A lysine on a loop between two strands stands out at this site, with several parts of the starting antibody Fv gathered around it and an arginine next door. The target is a winged helix-turn-helix domain-containing protein from Cryobacterium, possibly just one domain of it.

Target: MFSLAGAQTTLPPSSLTLLRVLLAAGGTVTSRASLTATLPEMQDDHAVDVAISRLRQALPEPGLVATVIKRGYRIDV

Starting design: VH: QVQLLESGAELARPGASVKLSCKASGYTFTNSEIQWVRQRPGQGLEWIGAIFTDVGSARYSQKFKGKATLTADTSSSTASMQLSSLASEDSAVYYCARGDDEDDYWGQGTSVTVSS VL: DIQMTQSPSSLSASLGGKVTITCKANQDIEKELAWYQHKPGKGPRLLIYYADYLDSGISSRFSGSGSGRDYSFSISNLEPEDAATYYCLQSLGKPWTFGGGTKLEIK

All structures here are computed, and each effect on binding is a model's judgment of the predicted interface, with nothing measured. Numbering runs sequentially along each chain. Antibody residues are always marked heavy or light, and the rest belong to the target.

That lysine, K70, starts with a backbone hydrogen bond to heavy D100 and a salt bridge to light D55, while light Y49 and light Y50 lie against R71. Heavy CDR-H3 also reaches R32, and CDR-H1 and CDR-H2 face the helix running from D45 to Q57.

Trial 1 changes N to Y at heavy position 31 (CDR-H1) and L to Y at light position 92 (CDR-L3). The result is expected to be a much stronger binder and becomes the working design. Heavy N31 touches only D49, whereas the ring spans H46, D49 and V50. Light Y92 keeps the backbone hydrogen bond to R74 and adds side-chain contact. Nearby, light E32 moves its salt bridge from R71 to R74 and joins light Y50 against V68. Broader coverage plausibly helps, though the credit can't be divided.

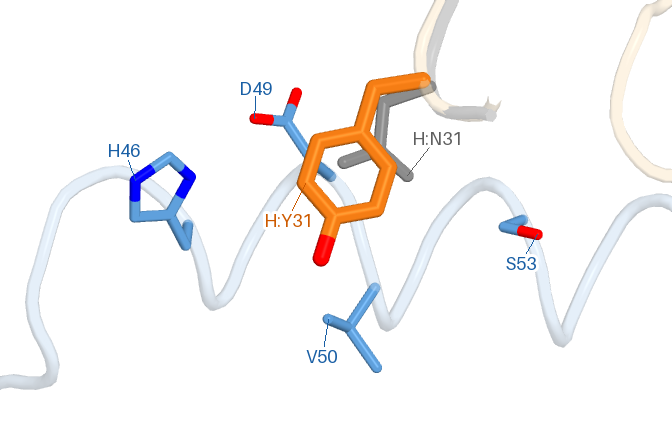
N to Y at heavy 31 beside target H46, D49, V50 and S53, with the old side chain gray, the new one orange and target residues blue. Dashes in these pictures mark polar contacts in a single prediction; the discussion ignores those that don't recur across predictions.

Trial 2 tries Y to W at heavy 31, D to S at heavy 101 (CDR-H3) and S to M at light 91 (CDR-L3). A much weaker binder is expected. The tryptophan covers the same residues as the tyrosine, and heavy S101 trades a salt bridge with R32 for a hydrogen bond. Light M91 presses against I69, which the serine only grazes. Light E32 swings back to R71 and both V68 contacts disappear, so the light chain's fit may be disturbed.

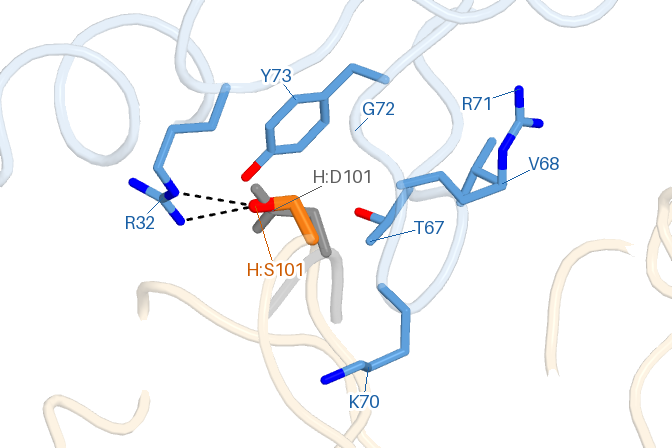
D to S at heavy 101, with target R32, R71, G72 and Y73.

Trial 3 combines V to M at heavy 55 (CDR-H2), Y to E at light 50 (CDR-L2) and Y to G at light 92, and is expected to be a weaker binder. The methionine extends contact from Q57 to R56 and P62. Light E50 gains a salt bridge to R71 but gives up V68, and light G92 all but loses R74. The new contacts apparently don't make up for two missing rings.

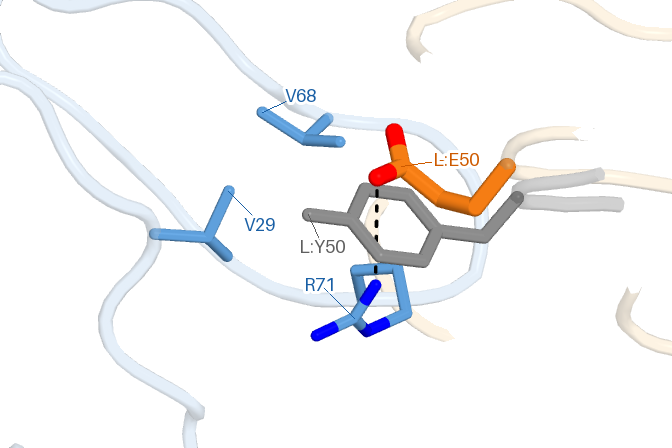
Y to E at light 50, with target V29, V68 and R71.

In trial 4, the substitutions are F to Y at heavy 52 (CDR-H2), E to T at heavy 102 (CDR-H3) and S to A at light 91. This is expected to be a far weaker binder. Heavy Y52 keeps R56 and G63 but loses P62, and the threonine cannot preserve the salt bridge to R32. Light A91 has no consistent contact, yet light E32 again leaves R74 and the V68 contacts go.

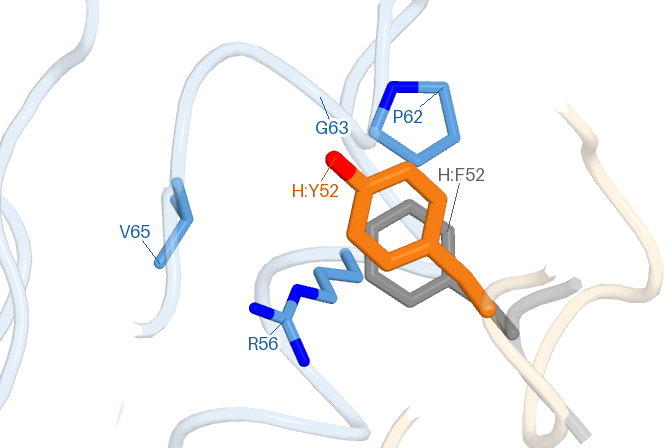
F to Y at heavy 52, with target R56, P62 and G63.

Trial 5 pairs E to T at heavy 102 with E to N at light 30 (CDR-L1). Predicted binding is essentially unchanged, so the working design stays. Heavy T102 loses the salt bridge but still rests against R32 and keeps the backbone hydrogen bond to K70. Neither residue at light 30 engages the target steadily. That salt bridge looks dispensable here, and is unlikely to explain trial 4 alone.

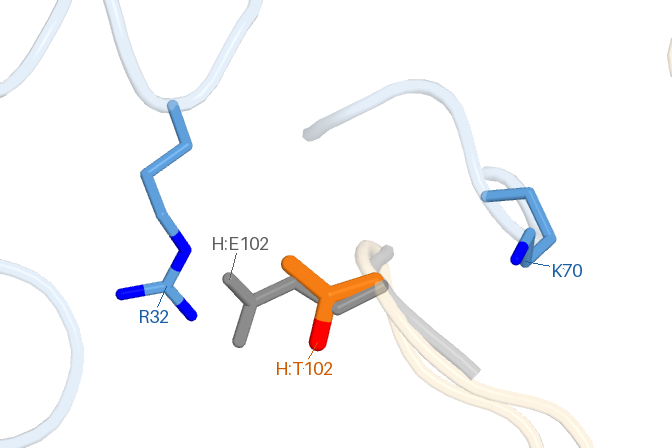
E to T at heavy 102, with target R32 and K70.

Trial 6 makes Y to F at heavy 31, R to Y at heavy 59 (CDR-H2) and Y to F at light 49 (framework). It is expected to bind about as well. Both phenylalanines keep their contacts, heavy F31 with H46, D49 and V50, and light F49 with K70 and R71, suggesting that neither hydroxyl is needed. Heavy Y59 hydrogen bonds to E61 and the G63 backbone, where the arginine only brushes E61, without evident net benefit.

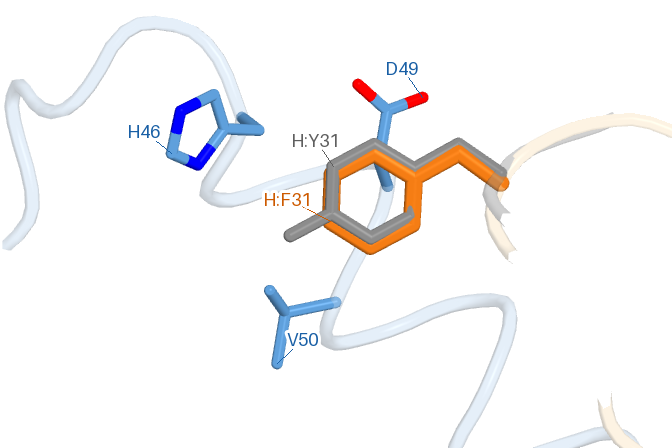
Y to F at heavy 31, with target H46, D49 and V50.

For trial 7, the changes are F to Y at heavy 52 and D to L at heavy 54 (CDR-H2), and the prediction is a draw. Heavy Y52 holds R56 and P62 but drops G63. The leucine replaces a hydrogen bond to S53 with nonpolar contact against S53 and Q57. With both heavy-chain changes from trial 4 now tolerated in other company, suspicion there falls on light 91.

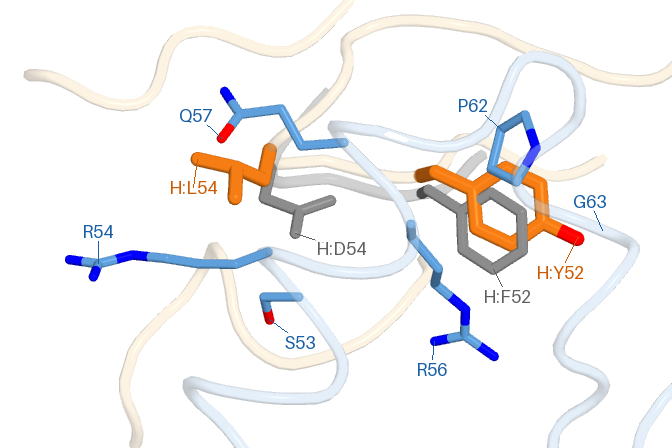
F to Y at heavy 52 and D to L at heavy 54, with target S53, R56, Q57, P62 and G63.

Trial 8 takes D to L at heavy 54 with V to P at heavy 55. No real change in binding is expected. Heavy L54 hydrogen bonds to S53 through its backbone, and the proline sits against Q57 as the valine does. This stretch of CDR-H2 seems accommodating.

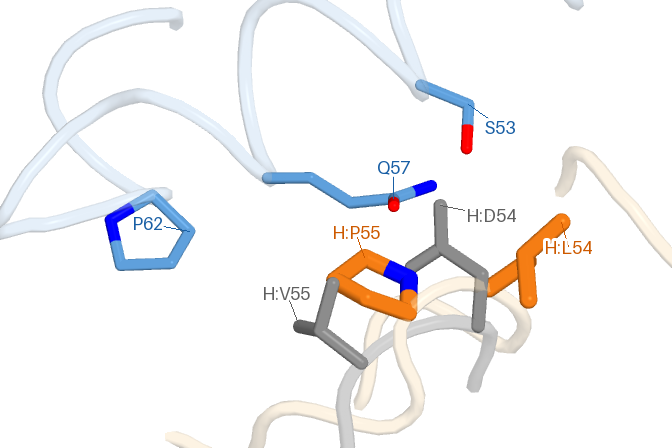
D to L at heavy 54 and V to P at heavy 55, with target S53, Q57 and P62.

Trial 9 puts Y to N at heavy 31 alongside D to N at heavy 54, and is expected to match the working design. Heavy N31 gives up H46 and V50 but hydrogen bonds to S53, while heavy N54 bonds to both the side chain and backbone of S53. These polar contacts may offset the lost ring, or light Y92 may have supplied much of trial 1's gain.

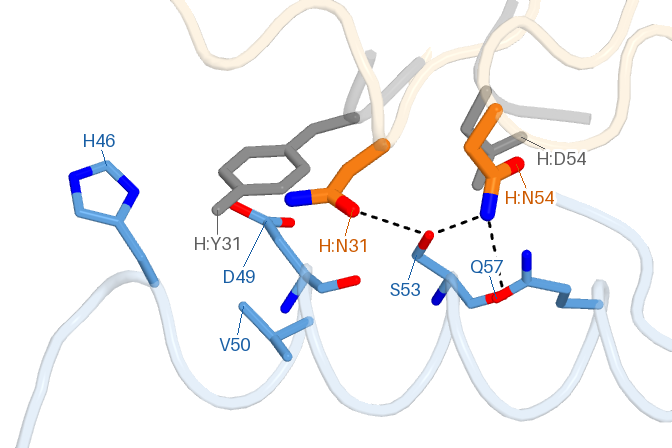
Y to N at heavy 31 and D to N at heavy 54, with target H46, D49, V50 and S53.

Trial 10 changes D to N at heavy 104 (CDR-H3) and S to G at light 91. The model expects a weaker binder. Heavy N104 settles against I69, which the aspartate only skims, and light G91 loses the serine's faint contact with I69. Once more, light E32 returns to R71 and the V68 contacts vanish.

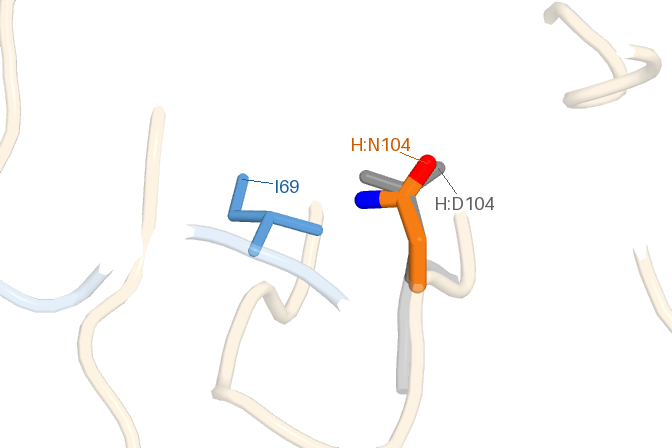
D to N at heavy 104, with target I69.

Trial 11, with F to M at heavy 52 and E to D at light 32 (CDR-L1), is expected to be a much weaker binder. The methionine meets the same R56, P62 and G63, though a flexible chain may fit them less well than a flat ring. Light D32 forms salt bridges with both R71 and R74, but it and light Y50 lose V68, and light Y92 no longer lies against R74. The extra charge pairing doesn't appear to compensate.

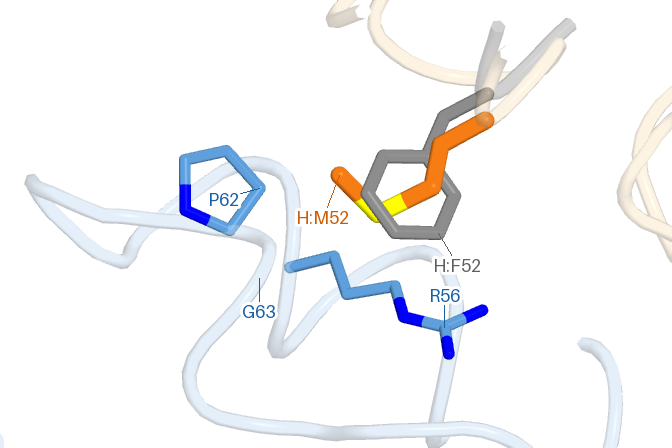
F to M at heavy 52, with target R56, P62 and G63.

Trial 12 brings together Y to N at heavy 31, D to G at heavy 54 and S to A at light 91. Expect a far weaker binder. Heavy N31 touches only D49, and heavy G54 exchanges the S53 hydrogen bond for a backbone one to Q57. Light A91 hardly reaches R74, and light E32 and the V68 contacts shift as before. This pattern follows larger and smaller replacements of light S91 alike, so the serine may help position its neighbors, although it is never changed alone.

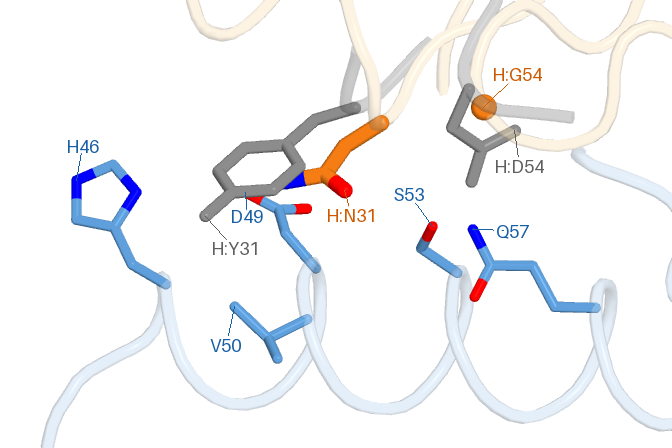
Y to N at heavy 31 and D to G at heavy 54, with target H46, D49, V50, S53 and Q57.

Trial 13 makes T to S at heavy 28 (CDR-H1), E to V at light 32 and G to S at light 93 (CDR-L3). It is expected to be a stronger binder, and all three carry forward in the new working design. Heavy S28 loses only a glancing contact with H46. Light V32 gives up the R74 salt bridge but keeps V68, a natural partner for a small hydrophobic side chain. Light S93 adds a hydrogen bond to D76 where glycine offers nothing steady, and light Y50 now reaches V29. Either light-chain substitution could be responsible.

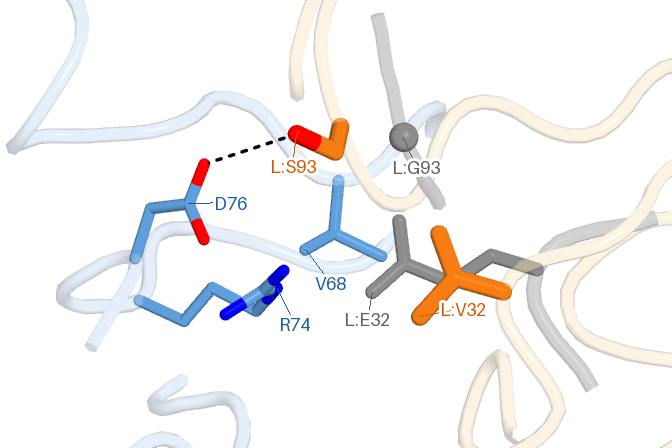
E to V at light 32 and G to S at light 93, with target V68, R74 and D76.

Trial 14 tries D to S at heavy 100 (CDR-H3) and Y to D at light 53 (CDR-L2). Binding is expected to stay level, and neither is kept. The bond from heavy 100 to K70 runs backbone to backbone, so it survives the new side chain. Light D53 replaces the tyrosine's ring contact and hydrogen bond to R71 with a salt bridge, seemingly an even trade.

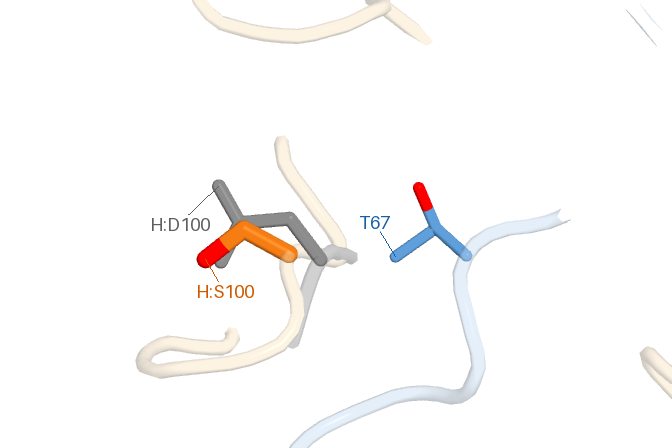
D to S at heavy 100, with target T67.

In trial 15, D to S at heavy 101 comes with Y to V at light 50. The predicted strength is again about the same. Heavy S101 loses the R32 salt bridge but hydrogen bonds to R32 and Y73 and still lies along G72 and Y73. Light V50 keeps R71 while losing V29 and V68. So this ring is not essential here, perhaps because light V32 still covers V68.

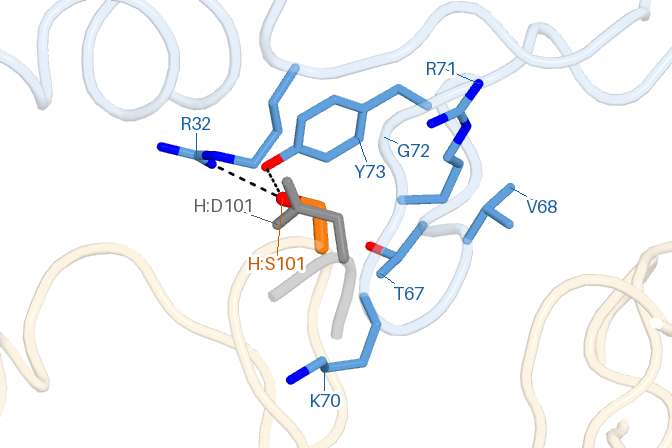
D to S at heavy 101, with target R32, R71, G72 and Y73.

Trial 16 applies Y to N at heavy 31 and E to S at heavy 102, for what is expected to be a weaker binder. The asparagine gains hydrogen bonds to D49, R56 and Y73 but leaves V50 and S53. Heavy S102 bonds to K70 through the backbone and loses R32 altogether, unlike the threonine in trial 5. Light S93 also loses D76. Any of these losses could contribute.

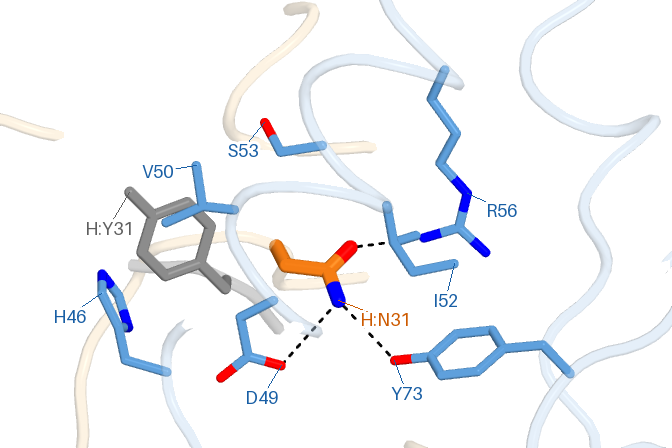
Y to N at heavy 31, with target D49, V50, S53, R56 and Y73.

Trial 17 joins D to L at heavy 54 with D to S at heavy 100. This pair is expected to be a stronger binder and becomes the working design. Heavy L54 rests against S53 instead of hydrogen bonding to it, heavy S100 keeps the K70 backbone bond, and R56 gains a salt bridge from heavy E33 and contact with heavy V55. Shedding two negative charges may suit a site containing D45 and D49. However, both substitutions appear in earlier ties, and the contacts don't fully explain the gain.

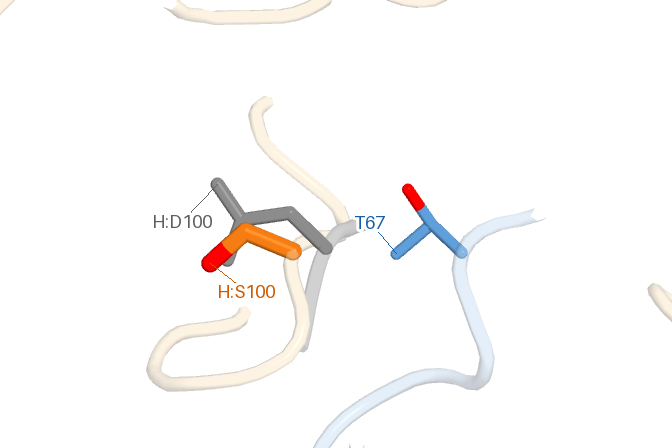
D to S at heavy 100, with target T67.

That design is the best overall, carrying the substitutions from trials 1, 13 and 17. It has a confidently predicted interface and is expected to be a much stronger binder than the start.

Final design: VH: QVQLLESGAELARPGASVKLSCKASGYSFTYSEIQWVRQRPGQGLEWIGAIFTLVGSARYSQKFKGKATLTADTSSSTASMQLSSLASEDSAVYYCARGSDEDDYWGQGTSVTVSS VL: DIQMTQSPSSLSASLGGKVTITCKANQDIEKVLAWYQHKPGKGPRLLIYYADYLDSGISSRFSGSGSGRDYSFSISNLEPEDAATYYCLQSYSKPWTFGGGTKLEIK

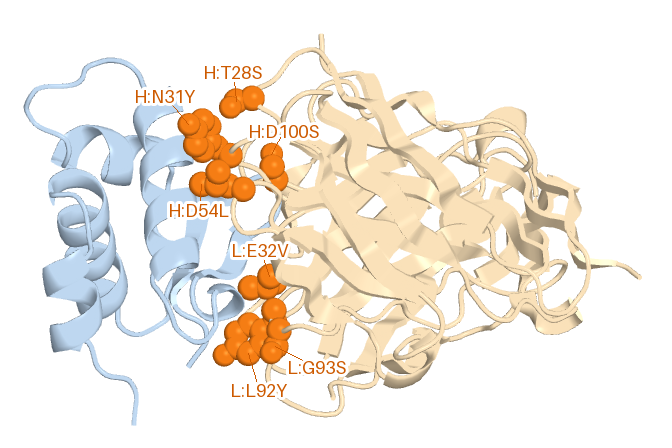
The whole final complex, with the target pale blue, the binder pale orange and side chains that differ from the start as orange spheres.

For this target, the predictions favor a light chain that covers V68, I69, K70, R71 and R74. That means valine at light 32, tyrosine at light 92 and serine at light 93 for D76, with serine retained at light 91. Light L46, light Y49, light D55 and light W96 hold K70 and I69 throughout, though only light 49 is varied, and it accepts phenylalanine.

On the heavy chain, they favor tyrosine or phenylalanine at position 31 over D49 and V50, and an aromatic at position 52 against R56 and P62. Leucine at heavy 54 does best together with serine at heavy 100. CDR-H3 should keep its backbone bonds to K70 and R71 and its contact with R32, although individual salt bridges there seem replaceable.

They argue against replacing light S91, stripping light 92 to glycine, or giving up V68 contact to gain a salt bridge with R71. However basic this patch looks, close side-chain coverage appears to serve it better than extra acidic residues.